An arginine projecting from a helix marks the binding site on the target, an ANTAR domain-containing protein from Mycobacteriaceae. The binder is an antibody Fv, with heavy (HC) and light (LC) chains each numbered sequentially. All structures and binding outcomes are predicted by computer modelling, not measured.

Target sequence: MAFGRPSALTRGSYRDGRRTLCAAEGVLAALQHCSLDDAFLDIIGTARRHNVAPLRLATALVSRVQGDPDQESDEAVTIAIDEAWGPLLTNSTQRAAAEARS

Starting design: VH: EVQLVESGGGLVQPGGSLKLSCAASGFDFEKSVLNWVRQAPGKGLEWVARIDLKSLNYDTYYADSVKDRFTISRDDSKNTAYLQMNNLKTEDTAVYYCARLDEYFTADIDYWGQGTLVTVSS VL: QTVVTQEPSLTVSPGGTVTLTCGSSTGAIKDSQLVNWVQQKPGQAPRGLIGSDGLKVSGTPARFSGSLLGGKAALTLSGVQPEDEAEYYCLLYQTDSSVFGGGTKLTVL

Co-folded model of the target and the binder:
Amino acid sequence: MAFGRPSALTRGSYRDGRRTLCAAEGVLAALQHCSLDDAFLDIIGTARRHNVAPLRLATALVSRVQGDPDQESDEAVTIAIDEAWGPLLTNSTQRAAAEARS
Amino acid sequence: EVQLVESGGGLVQPGGSLKLSCAASGFDFEKSVLNWVRQAPGKGLEWVARIDLKSLNYDTYYADSVKDRFTISRDDSKNTAYLQMNNLKTEDTAVYYCARLDEYFTADIDYWGQGTLVTVSS
Amino acid sequence: QTVVTQEPSLTVSPGGTVTLTCGSSTGAIKDSQLVNWVQQKPGQAPRGLIGSDGLKVSGTPARFSGSLLGGKAALTLSGVQPEDEAEYYCLLYQTDSSVFGGGTKLTVL
């Protein structure tokens, strides 16, 4: 069953935060060709620049990459992802779509 | 067995100086953000200072009430954080706690020391 | 100059349910913001209870939960025990500062 979440704060204690953070690190490491430590610091640094919870940021990044509907993300989190990783995520999606059409 | 042990508190006259230490064990100190929090007698908690990781340039932040008088620092090789307090005032009288912010799930203040008492009095 | 506001005191019967709230002077608290809950029993050092995204600190009893309620952070105790009598602080994290609320004295009667 999907989360069916009322809000991210209410549901955060139920999620495996370690799994989600690790997944976000893996996503960034793969897309940026960097170490997991560098990916972790990228997430923390982005969160600090935008004054958002890093775990919320990681959750939203993983959800976007998975193609899941964004159900309750604060616009500050969306802005943070777009500012930090928007071109990276768009480029990957555009290349995958172009390859599928050929 | 996460432990944070503060030391260095005591009685000092206004205008004096003290250096507090926070010795840490039981966790990966270099991946944790460290805070100092104080509590004046009969009062609530007041955040004092924070120091970030080495990989975040050891950036420091201070409450306005202590800015330019207090300096937070850390020595990762000794698993120790410090608070240098200069030009102390009577309103600085408090129990000073060291507290960690767990960066793995970020900004969780989960463990606190037992505190060290600083009394600023003539 | 953010001010964090909590109820000064609340009373609950053993086994009851109580919700403590935490509001910010800068506006509604959003789920993207970091709010921590800290417990301090009389004569003791504070201890962390609930961290970001409502995650429980190790050793926090199941009866404690964190949530967002009407633009405020909320700490709910369900099935309150006598040992829950304490002062509870919320902490609003900001990149360049942190702000504690004034604390809520919870009395269990």
């Amino acid at each position: 069953m999907a989360f069916g979440r009322p809000s991210a704060l209410t549901r955060g204690s139920y999620r495996d935060g370690r799994r989600t953070l690790c997944a976000a690190e893996g996503v960034l490491a793969a897309l940026q060709h960097c170490s997991l430590d560098d990916a972790f610091l990228d997430i923390i640094g982005t969160a600090r620049r935008h004054n958002v919870a890093p775990l919320r940021l990681a959750t939203a990044l993983v959800s976007r990459v998975q193609g899941d509907p964004d159900q309750e993300s604060d616009e500050a989190v969306t802005i943070a992802i777009d500012e930090a990783w928007g071109p990276l995520l768009t480029n990957s999606t555009q290349r995958a779509a172009a390859e599928a059409r050929s | 067995e996460v432990q944070l042990v503060e030391s260095g508190g005591g009685l000092v006259q206004p205008g004096g100086s003290l250096k507090l230490s926070c010795a840490a064990s039981g966790f990966d100190f270099e991946k944790s953000v460290l805070n100092w929090v104080r509590q004046a007698p009969g009062k609530g908690l007041e955040w004092v200072a924070r120091i970030d990781l080495k990989s975040l340039n050891y950036d420091t932040y201070y409450a306005d009430s202590v800015k330019d008088r207090f300096t937070i620092s850390r020595d990762d090789s000794k698993n120790t954080a410090y608070l240098q307090m200069n030009n102390l005032k009577t309103e600085d009288t408090a129990v000073y706690y060291c507290a960690r912010l767990d960066e793995y799930f970020t900004a969780d203040i989960d463990y606190w020391g037992q505190g060290t008492l600083v009394t600023v009095s003539s | 100059q953010t001010v964090v506001t909590q109820e000064p005191s609340l009373t609950v019967s053993p086994g009851g349910t109580v919700t403590l709230t935490c509001g910010s002077s800068t506006g509604a608290i959003k789920d993207s913001q970091l709010v921590n809950w800290v417990q301090q029993k009389p004569g003791q050092a504070p201890r962390g209870l609930i961290g970001s995204d409502g995650l429980k600190v190790s050793g926090t009893p199941a009866r404690f939960s964190g949530s967002l309620l009407g633009g405020k952070a909320a700490l709910t105790l369900s099935g309150v025990q006598p040992e829950d009598e304490a002062e509870y602080y919320c902490l609003l994290y900001q990149t360049d500062s942190s702000v504690f609320g004034g604390g809520t004295k919870l009395t269990v009667l």

Residues without an HC or LC label belong to the target. Initially that arginine, Arg48, forms a salt bridge with HC Asp52 and contacts LC Thr95, while LC Ser32 lies against Val52, Ala53 and Asp74. Each trial modifies the baseline, the best design so far.

Trial 1 changes HC aspartate 52 to serine and LC aspartate 31 to arginine, and predicted binding is weaker. The Arg48 salt bridge becomes a hydrogen bond. LC Arg31 escapes the like charges of Glu72 and Asp74 but meets Arg56, plausibly exchanging one repulsion for another.

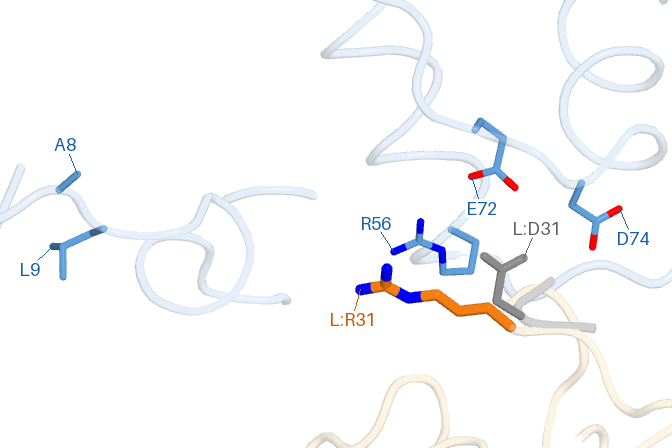
LC aspartate 31 to arginine near Arg56, Glu72 and Asp74, with the old side chain gray, the new orange and target residues blue. Only one of the repeated predictions is pictured each time, with dashes for its possible hydrogen bonds; a bond that most other predictions lack is treated as absent in the text.

Trial 2 changes LC leucine 34 to isoleucine and LC glycine 54 to aspartate, and predicted binding is stronger. LC Ile34, in CDR-L1, keeps the Ala53 contact but loses Pro54, and neither residue at LC 54 steadily touches the target. The contacts do not explain the gain. Both substitutions enter the baseline.

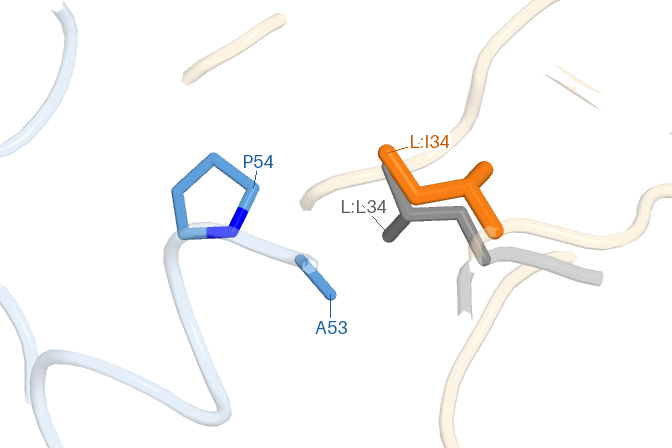
LC leucine 34 to isoleucine beside Ala53 and Pro54.

Trial 3, HC serine 55 to alanine with LC threonine 95 to glycine, is predicted to be harmful. HC Ala55 still rests on Leu41. The likelier cause lies in CDR-L3, where glycine gives up threonine's packing against Arg48 and its hydrogen bonds to the Arg48 backbone and Asn51.

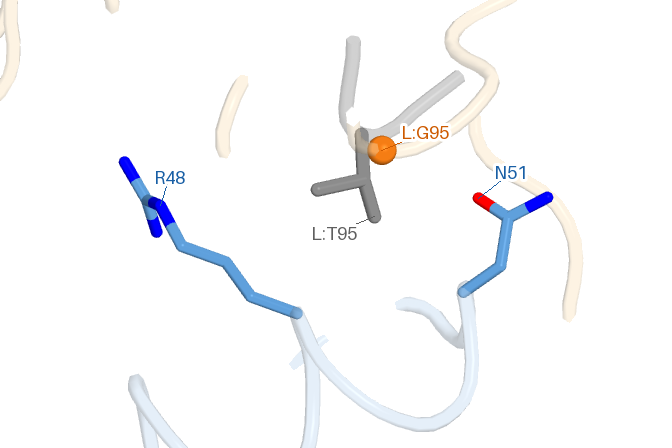
LC threonine 95 to glycine beside Arg48 and Asn51.

In trial 4, LC aspartate 31 to phenylalanine and LC serine 32 to methionine make the modelled interaction much weaker. In the baseline, LC Asp31 pairs with Arg56 and LC Ser32 hydrogen-bonds to Asp74 and the Ala53 backbone. Bulky nonpolar groups probably suit this polar patch poorly, though the variant cannot be placed reliably.

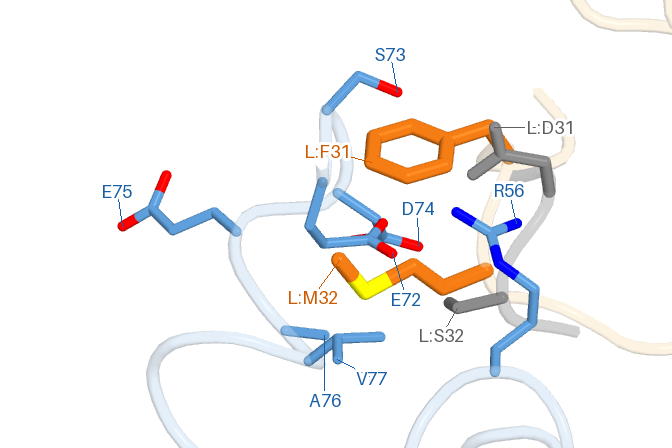
LC aspartate 31 to phenylalanine and serine 32 to methionine, overlaid on the earlier pose near Arg56 and Asp74.

With HC aspartate 52 to glycine and HC glutamate 103 to serine in trial 5, predicted binding is much weaker. Both acids form salt bridges with Arg48 in the baseline. No dependable pose emerges, perhaps because the arginine loses both counter-charges at once.

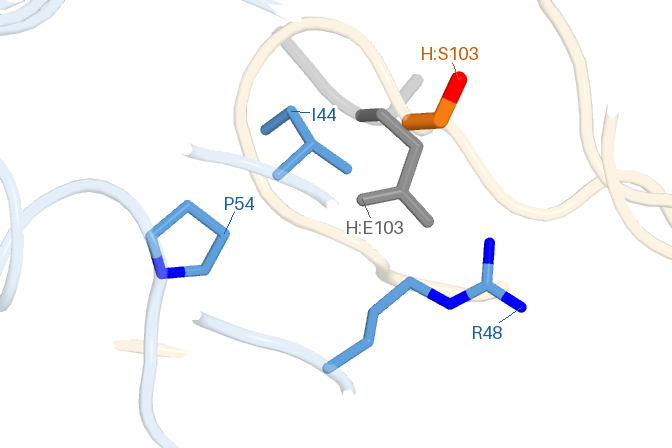
HC glutamate 103 to serine near Ile44, Arg48 and Pro54.

Trial 6 combines HC valine 33 to isoleucine with LC isoleucine 34 to leucine, and the modelled interaction gets weaker. HC 33 still grazes Arg48 and LC 34 still contacts Ala53, but the binder shifts, bringing HC Arg50 near the like-charged Arg48. Together with trial 2, this suggests a preference for isoleucine at LC 34, although neither trial isolates it.

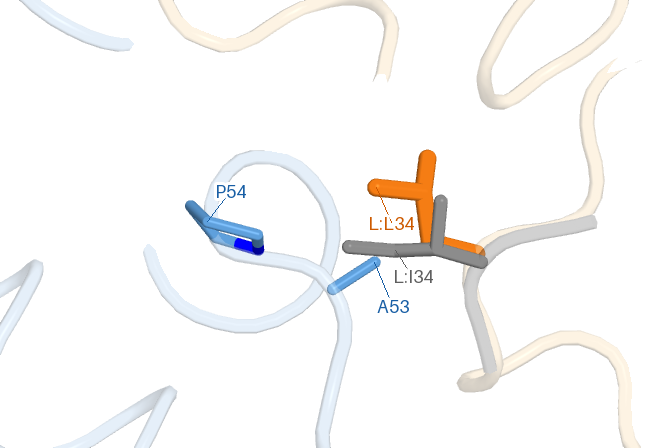
LC isoleucine 34 to leucine beside Ala53 and Pro54.

Trial 7 combines HC aspartate 52 to threonine with HC alanine 107 to phenylalanine, and the modelled interaction gets stronger. Where alanine makes no steady contact, the CDR-H3 phenylalanine lies against Ile44, Ala47, Arg48 and Pro54. HC 52 loses its salt bridge, but in the shifted pose Arg48 pairs with HC Asp59 and hydrogen-bonds to HC Tyr61. Covering a largely nonpolar patch while keeping the arginine paired plausibly explains the gain. Both substitutions are kept.

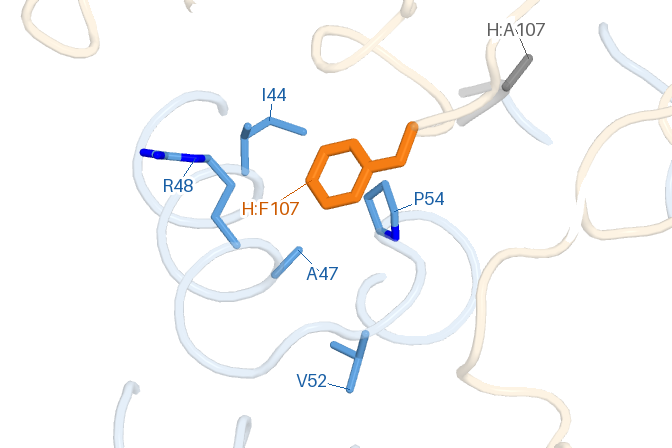
HC alanine 107 to phenylalanine among Ile44, Ala47, Arg48 and Pro54, with the old binder overlaid on the new pose.

Trial 8, HC valine 33 to glutamate with HC threonine 106 to aspartate, is predicted to be harmful. HC Glu33 gains a salt bridge to Arg48, and HC Asp106 settles against Pro54 and Leu55, hydrogen-bonding to the latter's backbone. Losses elsewhere may outweigh these gains: the pose moves, parting HC Leu56 and HC Asp59 from Arg48, and HC Phe105 from target Leu55.

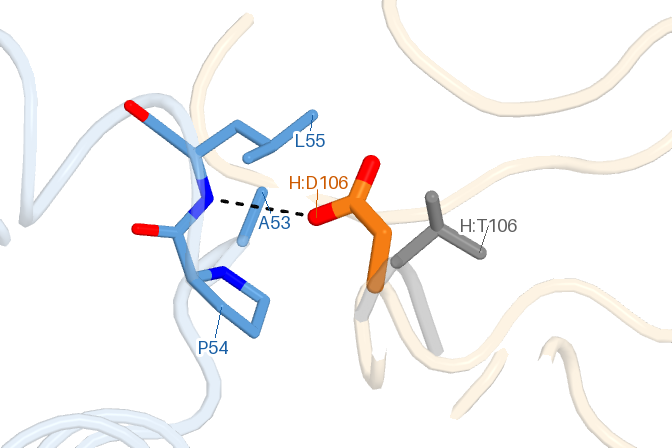
HC threonine 106 to aspartate beside Ala53, Pro54 and Leu55.

Trial 9, HC glutamate 103 to leucine with LC aspartate 31 to leucine, is predicted to be harmless but no improvement, so the baseline stands. HC Leu103 trades the Arg48 salt bridge for packing against Ile44, and LC Leu31 leans on Arg56, which the aspartate only brushes in this baseline. New packing may offset the lost charge pair.

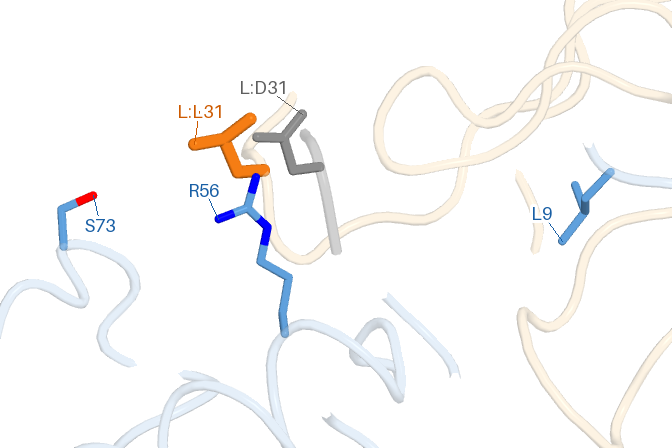
LC aspartate 31 to leucine near Leu9, Arg56 and Ser73.

In trial 10, HC phenylalanine 105 to isoleucine and HC phenylalanine 107 to valine leave predicted binding much weaker. In the baseline, the first ring contacts Tyr14, Gly17, Arg18, Leu21 and Leu55, and the second covers the Ile44 patch. Smaller, branched side chains probably cannot fill these spaces, though the variant's placement is uncertain.

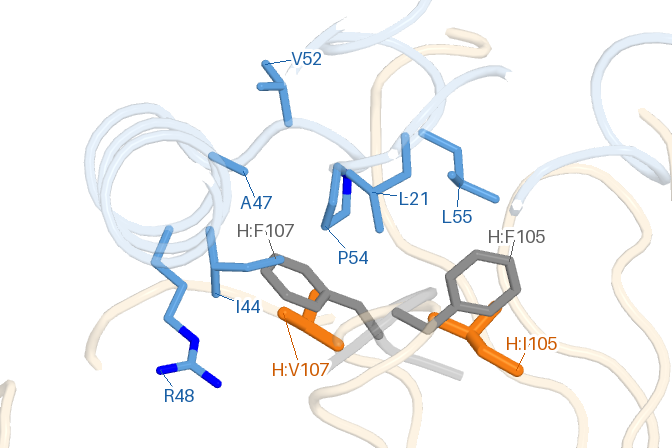
HC phenylalanine 105 to isoleucine and phenylalanine 107 to valine near Leu21, Ile44, Pro54 and Leu55.

Trial 11 changes HC tyrosine 104 to tryptophan and LC serine 32 to valine, and the modelled interaction gets weaker. The tryptophan keeps Phe40 and also reaches Met1 and Ala2. The valine retains the backbone bond to Ala53 but loses both hydrogen bonds to Asp74, which new packing against Arg56 and Val77 may not repay.

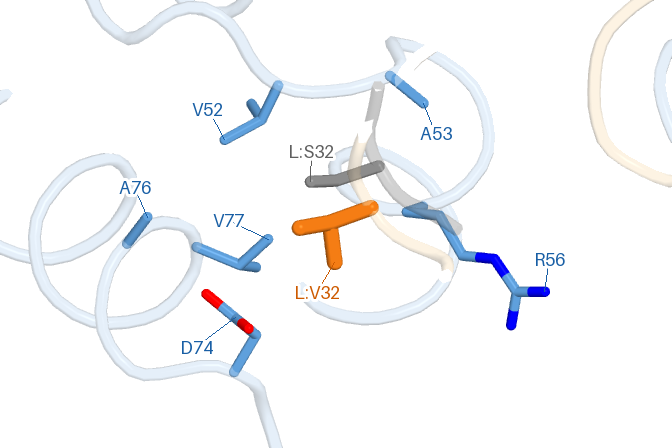
LC serine 32 to valine among Ala53, Arg56, Asp74 and Val77.

Trial 12, HC tyrosine 104 to glutamate with LC tyrosine 93 to glutamine, is predicted to be helpful. Local contacts change little: HC Glu104 still lies against Phe40, and LC Gln93 only skims Asn51. The benefit may come from a shift in pose, which pairs LC Asp31 with Arg11, joins the LC Asp53 and Gly12 backbones by a hydrogen bond and brings HC Glu103 onto Ile44. Arg48 meanwhile loses HC Leu56, HC Asp59 and HC Tyr61. Both substitutions carry forward.

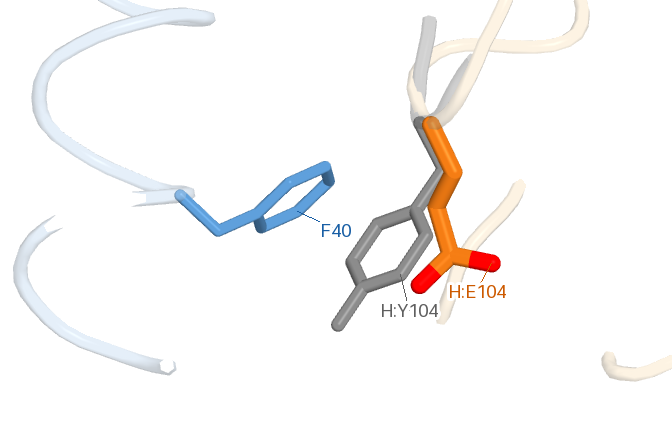
HC tyrosine 104 to glutamate beside Phe40.

With LC serine 32 to lysine and LC glutamine 93 to leucine in trial 13, predicted binding is much weaker. Lysine might seem a natural partner for Asp74, but serine already fits closely there, and a long side chain may lack room. Without a reliable pose, this remains conjecture.

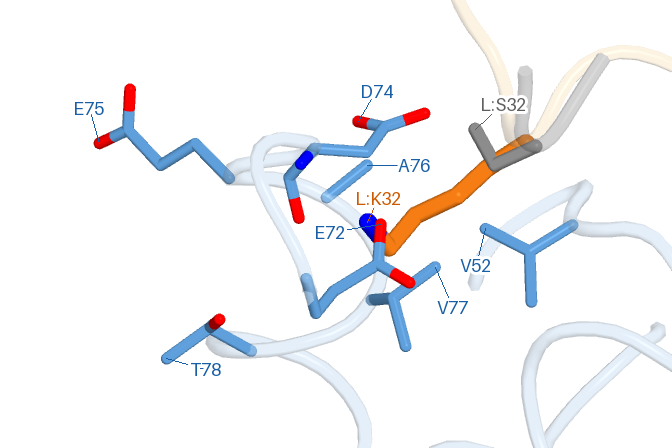
LC serine 32 to lysine, overlaid on the earlier pose near Val52, Asp74 and Val77.

In trial 14, HC glutamate 103 to valine and LC threonine 95 to isoleucine make the modelled interaction much weaker. Valine removes the binder's remaining salt bridge to Arg48. Isoleucine still touches that arginine but has no hydroxyl, and the hydrogen bonds to the Arg48 backbone and Asn51 disappear. Either loss could contribute.

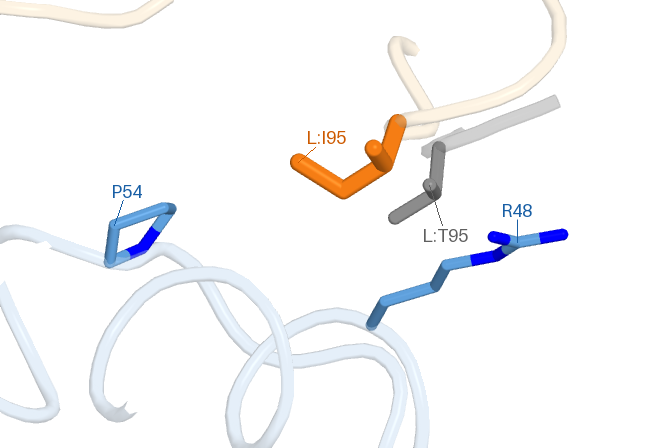
LC threonine 95 to isoleucine near Arg48 and Pro54, with the old binder overlaid on the new pose.

Trial 15, HC glutamate 103 to valine with HC threonine 106 to aspartate, is predicted to be very harmful. HC Asp106 again bonds to the target's Leu55 backbone, but the Arg48 salt bridge is gone, and the shifted binder loses the pairing of LC Asp31 with Arg11. As in trial 8, the added contacts apparently fail to compensate.

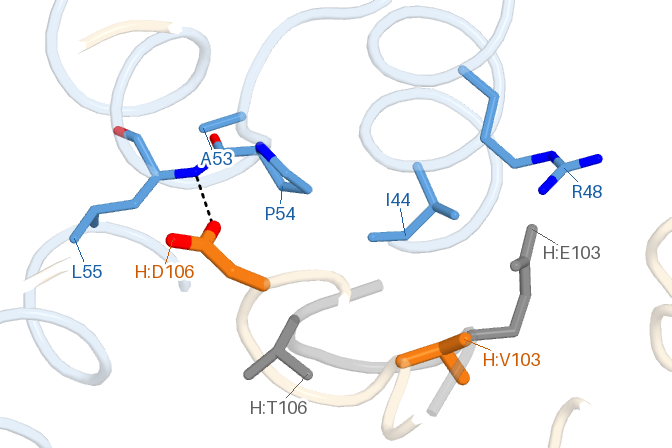
HC threonine 106 to aspartate and glutamate 103 to valine near Ile44, Arg48, Pro54 and Leu55.

Trial 16 changes HC lysine 31 to isoleucine and HC glutamate 103 to valine, and predicted binding is much weaker. HC 31 has no steady contact before or after, which points toward the valine. It keeps Ile44 but cannot pair with Arg48, and in the altered pose LC Asp31 and LC Asp53 both lose Arg11.

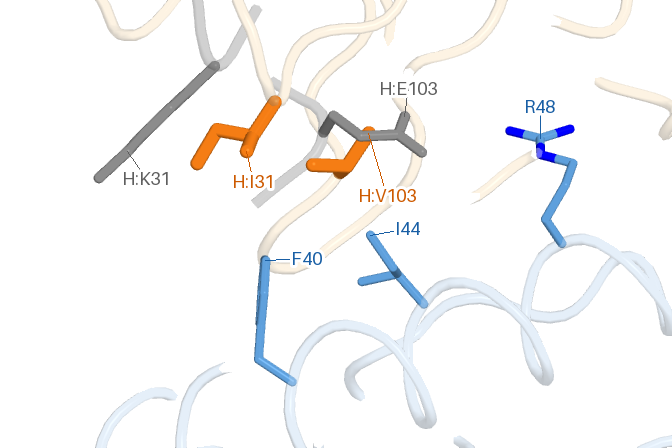
HC glutamate 103 to valine and lysine 31 to isoleucine, with Phe40, Ile44 and Arg48.

With LC aspartate 31 to serine and LC aspartate 53 to threonine in trial 17, the modelled interaction gets much weaker. Each aspartate forms salt bridges with Arg11 and Arg56. The serine offers only a backbone hydrogen bond to Arg56 and the threonine a glancing contact, suggesting that this basic patch needs negative charge as well as polarity.

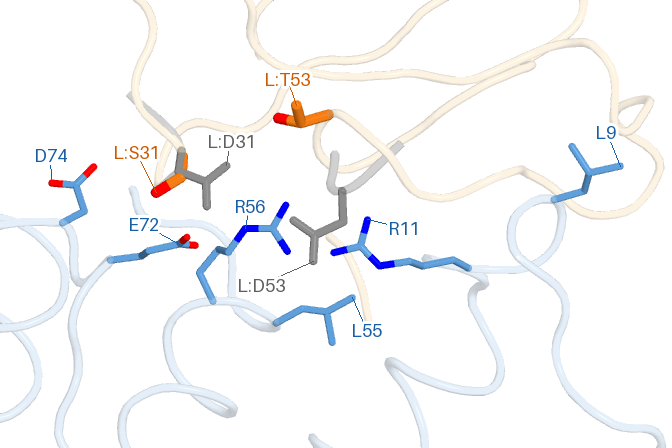
LC aspartate 53 to threonine and aspartate 31 to serine near Arg11, Leu55 and Arg56.

Trial 18, HC glutamate 103 to valine with HC phenylalanine 105 to tyrosine, is predicted to be very harmful. The tyrosine contacts Tyr14 and hydrogen-bonds to its backbone but leaves Gly17, Arg18 and Leu55. Arg48 loses its salt bridge and HC Phe107, and now lies near HC Arg50. Because the valine is also present, the cost of the added hydroxyl is unclear.

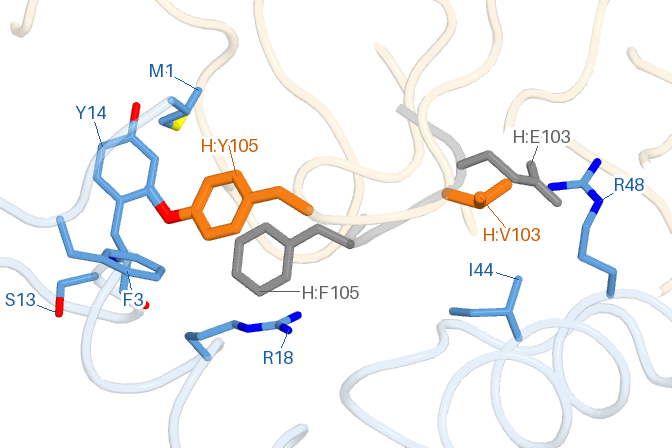
HC phenylalanine 105 to tyrosine and glutamate 103 to valine near Tyr14, Arg18, Ile44 and Arg48.

The best design is that of trial 12, with a confidently modelled interface and much stronger predicted binding than the start. It carries Thr52, Glu104 and Phe107 on the HC, and Ile34, Asp54 and Gln93 on the LC.

Final design: VH: EVQLVESGGGLVQPGGSLKLSCAASGFDFEKSVLNWVRQAPGKGLEWVARITLKSLNYDTYYADSVKDRFTISRDDSKNTAYLQMNNLKTEDTAVYYCARLDEEFTFDIDYWGQGTLVTVSS VL: QTVVTQEPSLTVSPGGTVTLTCGSSTGAIKDSQIVNWVQQKPGQAPRGLIGSDDLKVSGTPARFSGSLLGGKAALTLSGVQPEDEAEYYCLLQQTDSSVFGGGTKLTVL

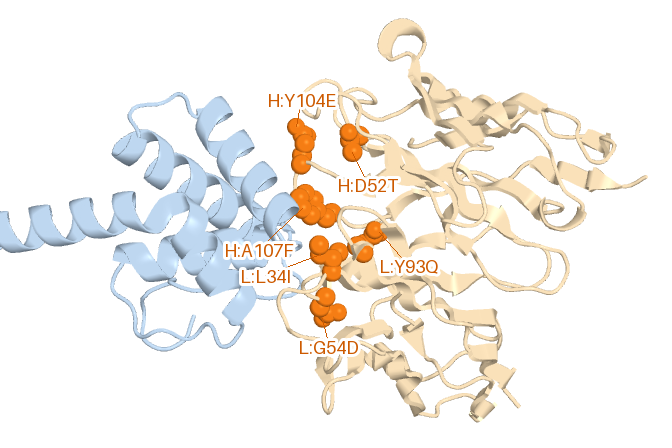
The final complex, with the target pale blue, the binder pale orange and side chains that differ from the start as orange spheres.

Since substitutions come in pairs, preferences at single positions are inferences. The predictions favor phenylalanines at HC 105 and HC 107, covering the patches around Tyr14 and Ile44. They favor an acid beside Arg48, here HC Glu103, although leucine is tolerated there in a design where HC Asp59 also pairs with the arginine. On the LC, they favor aspartates at 31 and 53 facing Arg11 and Arg56, a small hydrogen-bonding serine at 32 against Asp74, threonine at 95 against the Arg48 backbone and, more tentatively, isoleucine at 34. They disfavor shrinking both phenylalanines, enlarging LC Ser32, removing the hydroxyl at LC 95, neutralizing both LC aspartates, and placing valine at HC 103 or aspartate at HC 106.